# Mutating a nanobody against a bacterial plasmid stabilization protein

The surface this nanobody covers is made of helical segments, a neighbouring β-strand and the loops around them, with hydrophobic side chains set among polar and acidic ones. It belongs to a bacterial plasmid stabilization system protein.

Target sequence: MLPVIYTPIAEKYFKKLKDKALKKVFKEAVLNIRKNPAIGQVKTGDLSGLYSLDIYHNHTNYELAYRISKLENGDMVVIIMAGTRENFYKELKRYLFR

Starting nanobody: EVQLVESGGGLVKPGGSLRLSCAASGFTFSDYYMAWFRQAPGKEREFVSAISPNGRTNYARSVKGRFTISRDNAKNSLYLQMNSLRAEDTAVYYCAAATYSPRRGYSEAYKYWGQGTLVTVSS

The two are predicted to dock like this:
Amino acid sequence: MLPVIYTPIAEKYFKKLKDKALKKVFKEAVLNIRKNPAIGQVKTGDLSGLYSLDIYHNHTNYELAYRISKLENGDMVVIIMAGTRENFYKELKRYLFR
Amino acid sequence: EVQLVESGGGLVKPGGSLRLSCAASGFTFSDYYMAWFRQAPGKEREFVSAISPNGRTNYARSVKGRFTISRDNAKNSLYLQMNSLRAEDTAVYYCAAATYSPRRGYSEAYKYWGQGTLVTVSS
């Protein structure tokens, strides 16, 4: 199981998340990414090198974006951003390229 | 307790049709990504088809155009309509559920699995 870190924006999102069931779904998704990071959808173009998972919960679509950091002693999962799908990839690009 | 129970398997001649059902209980079915996998004797389990909570579908190349996945969220049920069946479709068919959209073909991403229903296509 790979180690994981969260960016500040991802950490803030999860800290403020009040929906306990959704928080559990995200926690399970992160665990599965740590077991096998290849389970996510491969992103292309400006987001090349990133992965995402789509989550549907209580009639709302959510996204979880991550990447793999390759270190000499092994790989690490970096959780970049989570949130509702509306404008998610626009906000992700803004965060990454500002 | 979560259960996925497949039904509708059986013996059918080549060119025939079958409709598989998967009854789900113990979880909020409408929030789950659902899929069918199959395993032929002596072979690895392979992806057949998946459907998102809001109805987006995808299919393995070998079944596209012949099989149709569908779901009924009010009945907590998943379906697979299999037409133009061939001998190579002979397998145990499994229903599977995940809380996020897995990359297709990644069976380890599915949290819940049924016991399977046998489909035999033979003359």

All structures and outcomes here are computed, and none has been checked by experiment. Each variant is made from the best design so far, the current lead, and compared with it. Numbering runs sequentially along each chain rather than following an antibody scheme.

## P53→S

In CDR2, P53→S is predicted to impair binding. Serine should loosen a backbone that proline restrains, but neither this variant nor the starting design can be placed reliably on the target, so no contact explains the result.

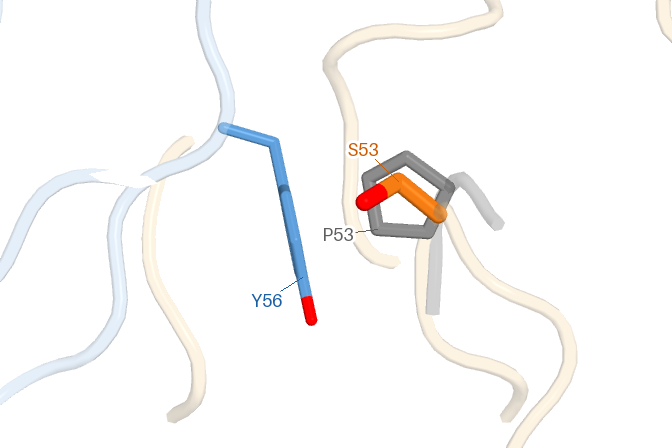
P53→S near target Y56, with the old side chain in gray, the new one in orange and the target in blue. Each close-up shows one of several predicted models, with close polar atoms joined by dashes; the description keeps to bonds found in a majority of the models.

## P102→T

The CDR3 mutation P102→T leaves predicted binding about the same. The binding mode is uncertain with either residue, and the starting design remains the current lead.

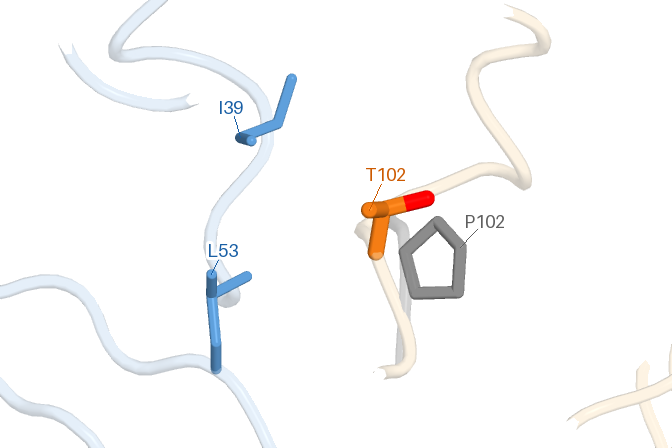
P102→T with target I39 and L53.

## D31→N

With D31→N in CDR1, predicted binding is stronger. The nanobody now takes up a well-defined position, in which N31 rests against target H57 and hydrogen-bonds to the backbone and side chain of target N58. Asparagine keeps the shape of aspartate while dropping its charge and adding a hydrogen-bond donor, which plausibly suits these partners. The mutation is carried forward.

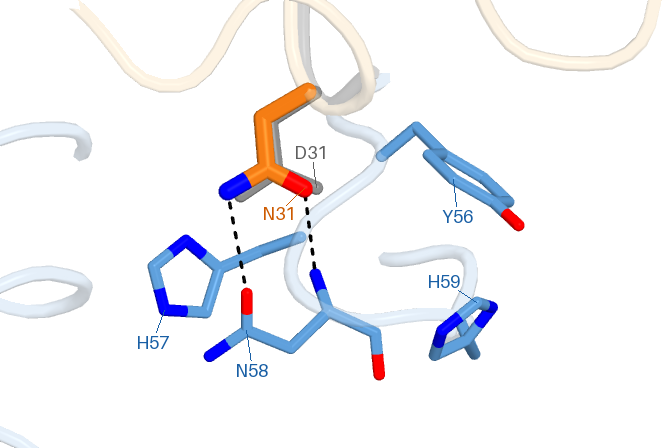
D31→N with target Y56, H57, N58 and H59.

## Y33→V

Also in CDR1, Y33→V comes out far behind in the prediction. Y33 lies along target strand residues D54, I55 and Y56 and hydrogen-bonds to the backbone of the last. Valine has no hydroxyl and is probably too short to cover this stretch, and the modelled complex becomes uncertain.

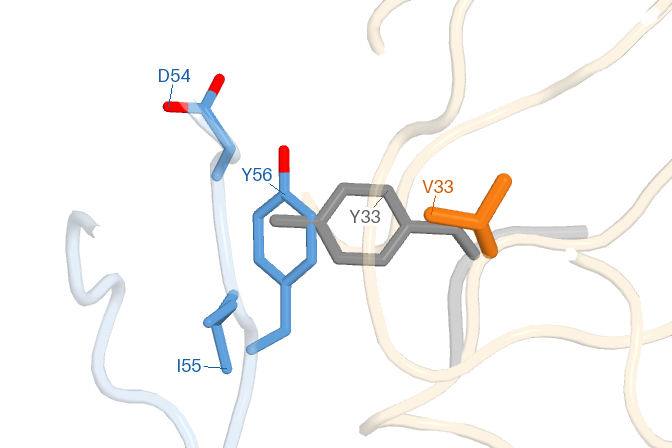
Y33→V with target D54, I55 and Y56.

## Y33→K

At the same position, Y33→K is predicted to be very harmful. The tyrosine's strand contacts again give way to an unresolved binding mode. Lysine has length and a polar tip, so the flat ring, its hydroxyl or both seem to be what counts.

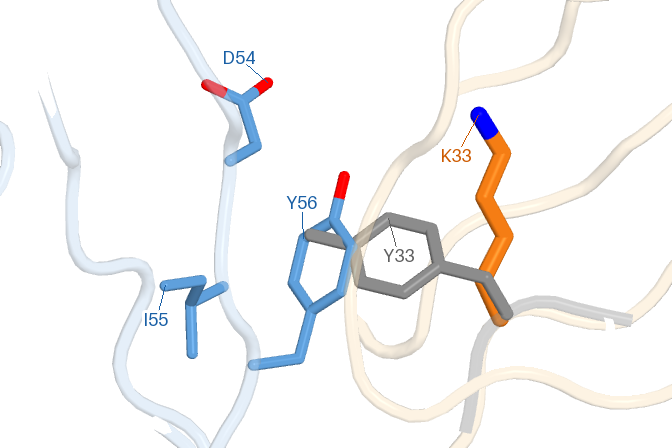
Y33→K beside target residues D54 to Y56.

## Y106→F

Y106→F, in CDR3, is predicted to be harmless but brings no gain. Either ring sits against target A38 and I39, suggesting that the hydroxyl contributes little. The current lead keeps its tyrosine.

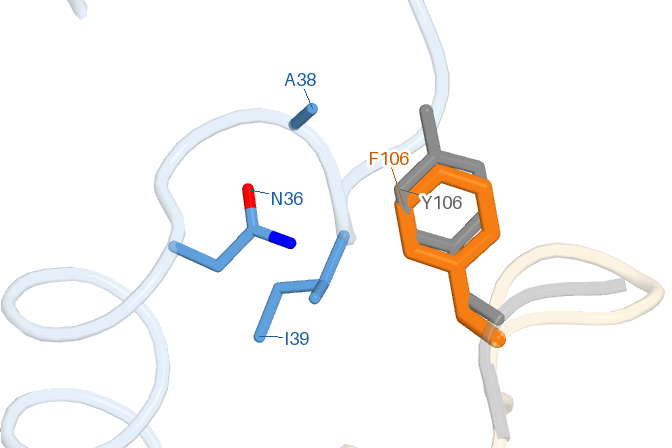
Y106→F with target N36, A38 and I39.

## Y100→N

Predicted binding is much weaker with Y100→N in CDR3. Y100 nestles between helices and strand, touching target A29, I39, L53 and I55 and hydrogen-bonding to target N32. A small polar amide is presumably a poor match for this hydrophobic patch, and the variant has no dependable placement.

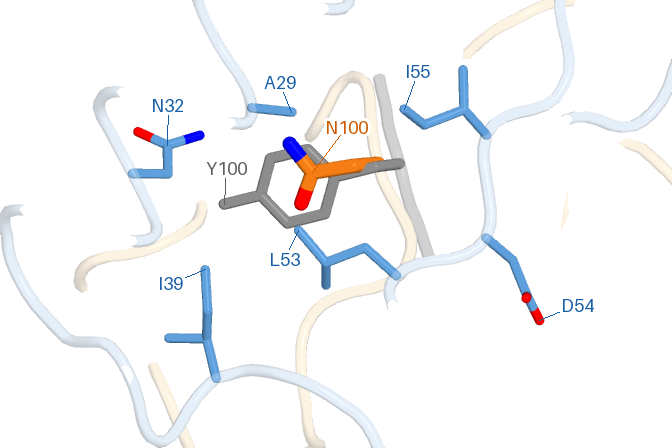
Y100→N among target A29, N32, I39, L53 and I55.

## S30→R

Back in CDR1, S30→R is predicted to impair binding. S30 only grazes target Y56, yet with arginine the complex is no longer well defined. The added bulk or charge may be awkward at this rim, though the contacts do not establish that.

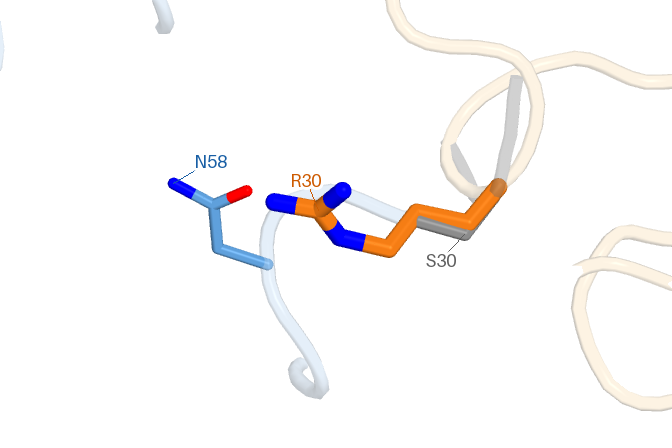
S30→R with target N58.

## R104→T

The CDR3 variant R104→T comes out behind in the prediction. R104 makes no persistent contact with the target, so contacts do not explain why the placement becomes unreliable. An effect on loop shape is one possibility.

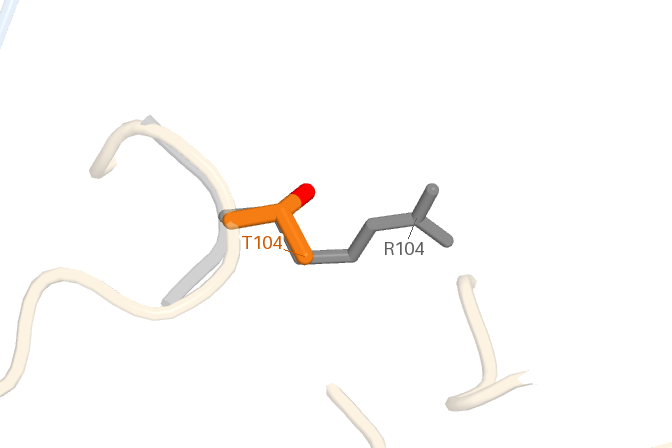
R104→T, with no target residue near enough to be drawn.

## R103→V

Next door, R103→V is predicted to impair binding severely. R103 lies over target I39 and G40, hydrogen-bonds to the backbone of target A38, and pairs its own backbone with that of I39. The valine variant finds no settled position, perhaps because a short, β-branched residue cannot cover this surface and favors a different backbone shape.

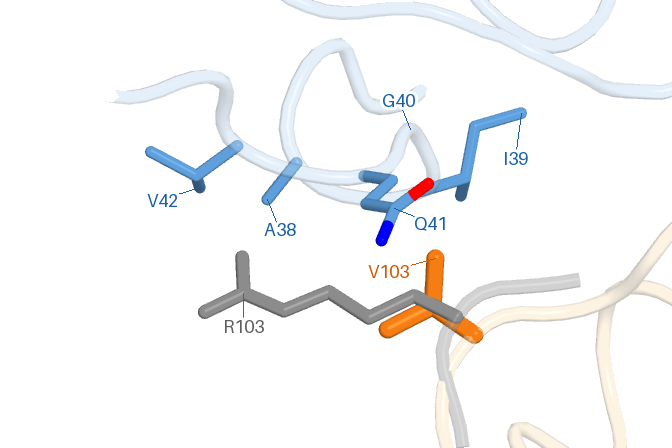
R103→V with target residues A38 to V42.

## Y100→F

Y100→F is predicted to improve binding greatly. The CDR3 ring stays against target A29, I39, L53 and I55, and now simply touches target N32 instead of hydrogen-bonding to it. Elsewhere, binder R103 loses its bond to target A38 and its contact with G40, and binder E108 leaves target I39.

A gain despite these losses suggests that burying the hydroxyl in a largely apolar site costs more than its hydrogen bond returns. F100 joins N31 in the current lead.

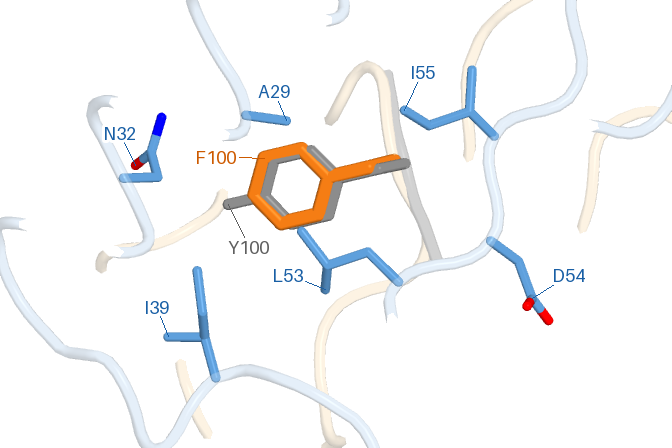
Y100→F among target A29, N32, I39, L53 and I55.

## A98→T

At the base of CDR3, A98→T makes no appreciable difference to predicted binding. Neither residue engages the target consistently, and the mutation is not kept.

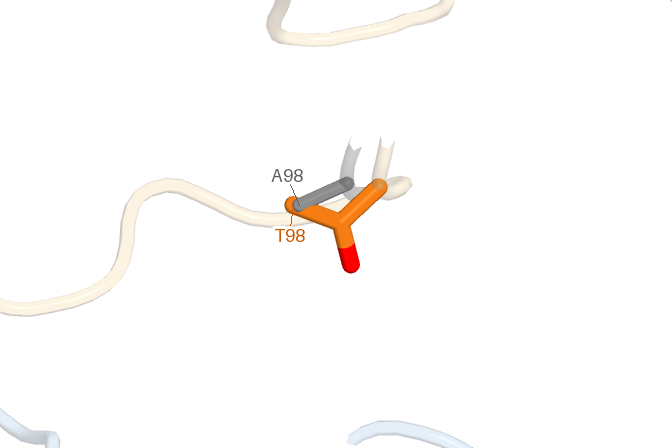
A98→T, with no target residue within drawing distance.

## S101→N

S101→N, in CDR3, comes out far ahead in the prediction. S101 already touches target D54 and shares a backbone-to-backbone hydrogen bond with it. Asparagine preserves these and adds bonds to the backbone and side chain of D54, while its own backbone now bonds to target Q41. Binder A109 also gains contact with target I39, and binder Y106 loses contact with target N36.

The longer amide apparently reaches polar partners that serine cannot. This variant becomes the current lead.

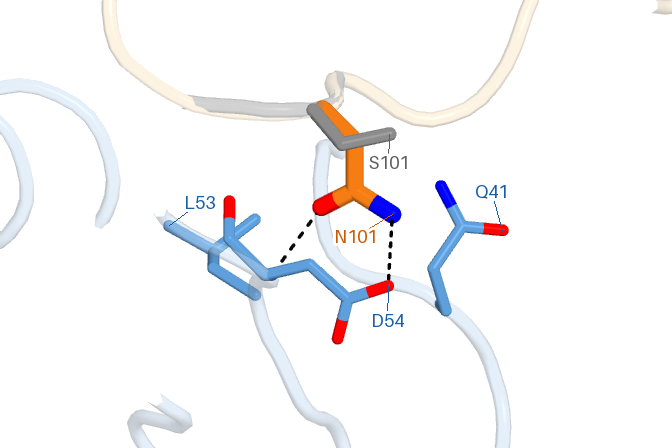
S101→N with target Q41, L53 and D54.

## F100→L

With F100→L, predicted binding is far weaker. In the current lead, the ring contacts target A29, N32, I39 and L53, whereas the leucine variant cannot be positioned with confidence. Since leucine is also apolar, the site probably needs the size and flatness of an aromatic ring as well.

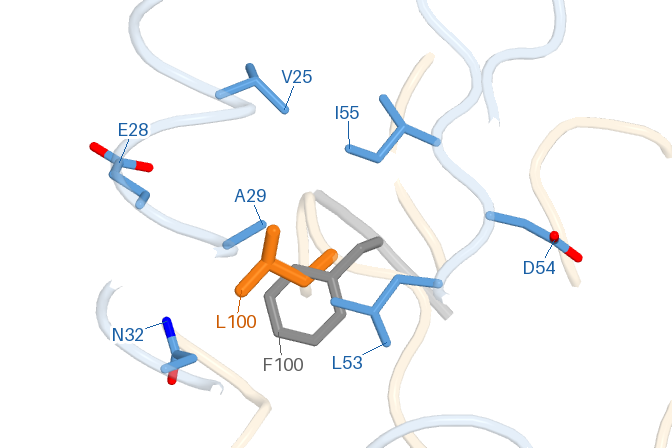
F100→L, laid onto the earlier design's pose, with target residues including A29, N32, L53 and I55.

## P53→V

In CDR2, P53→V is predicted to be very harmful. Valine touches target Y56 just as proline does, but binder Y33 loses its contact with target I55 and its bond to the Y56 backbone. A like-charge approach between binder R56 and target R85 also disappears, evidently without compensating. Proline may hold the loops so that Y33 seats properly, which would also fit the earlier serine result.

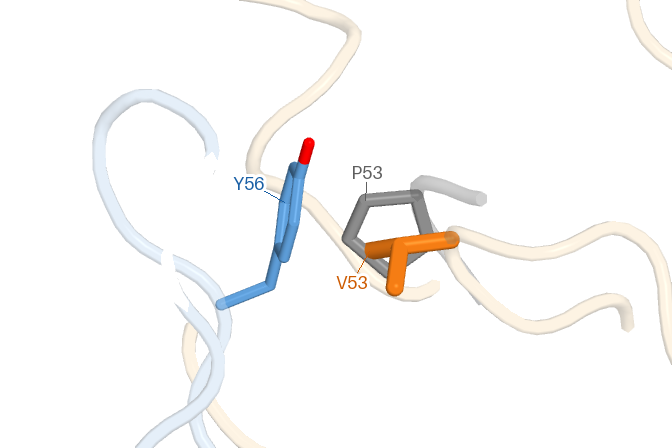
P53→V beside target Y56.

## P102→S

P102→S falls far behind the current lead in the prediction. Serine retains the backbone hydrogen bond to target Q41 and touches target I39, while binder R103 and Y106 gain contacts with target Q41 and N36, respectively. However, binder N101 loses its bond to Q41, and binder Y33 and A109 lose contact with target D54 and I39, respectively.

Proline may brace CDR3 in a useful shape. Threonine's neutral result here comes from a design with no defined binding mode, where there may be little to disrupt.

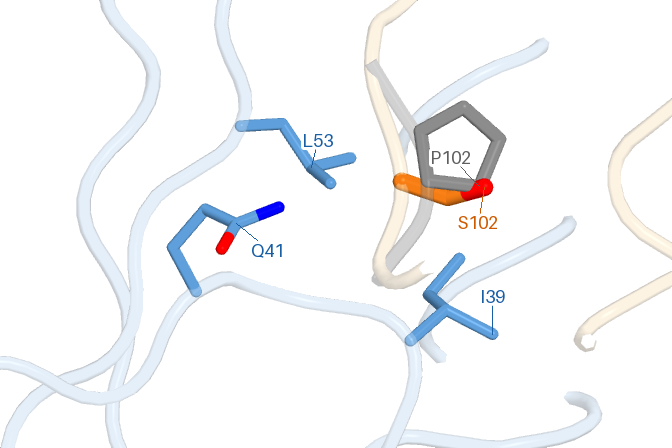
P102→S with target I39, Q41 and L53.

## Y106→V

Y106→V is predicted to impair binding. Valine still reaches target I39 but no longer A38. Because phenylalanine keeps both contacts at no predicted cost, the span of the ring seems to be the useful feature.

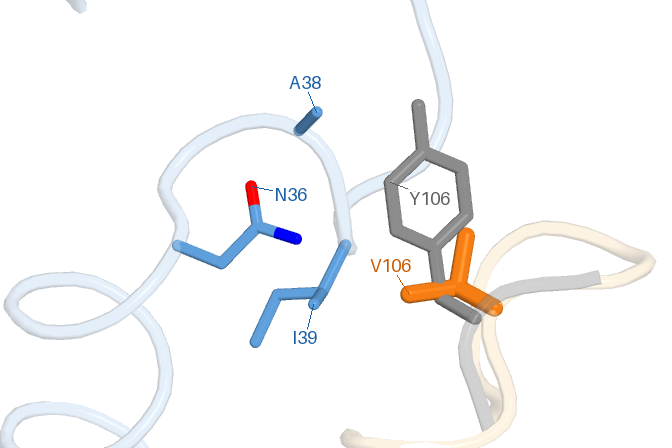
Y106→V with target N36, A38 and I39.

## The final design: D31→N/Y100→F/S101→N

The best design overall carries D31→N/Y100→F/S101→N. Its predicted binding is far stronger than that of the starting nanobody, and its interface is modelled with confidence.

Final sequence: EVQLVESGGGLVKPGGSLRLSCAASGFTFSNYYMAWFRQAPGKEREFVSAISPNGRTNYARSVKGRFTISRDNAKNSLYLQMNSLRAEDTAVYYCAAATFNPRRGYSEAYKYWGQGTLVTVSS

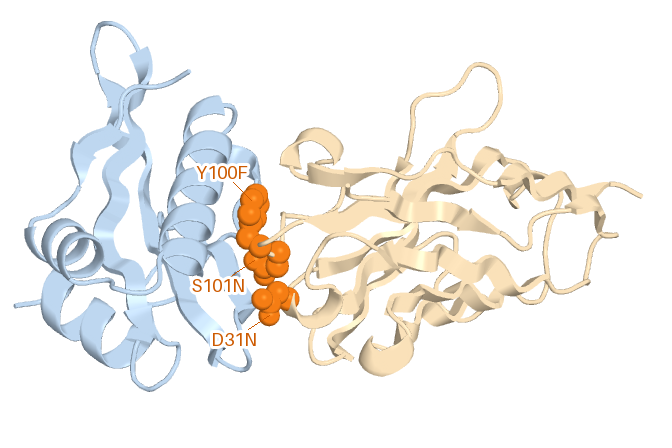
The whole final complex, with the target in pale blue, the binder in pale orange and the side chains from D31→N/Y100→F/S101→N as orange spheres.

## What this target wants from a binder

The predictions favor an interface centred on CDR3, with an aromatic ring at binder position 100 against target A29, I39 and L53. Phenylalanine does best there, tyrosine less well, and leucine and asparagine poorly. Around that core they favor neutral amides, with binder N101 bonding to target D54 and binder N31 to target N58.

They also favor keeping binder Y33 along the target strand, binder R103 over target I39 and G40, and either tyrosine or phenylalanine at binder position 106 against target A38 and I39. Binder P53 and P102 appear to support the contacts of other residues.

The mutations to avoid, by these predictions, replace the interface rings with non-aromatic side chains, shorten binder R103 to valine, or remove those prolines from the established interface. Even positions with little direct contact deserve care, since both S30→R and R104→T weaken predicted binding.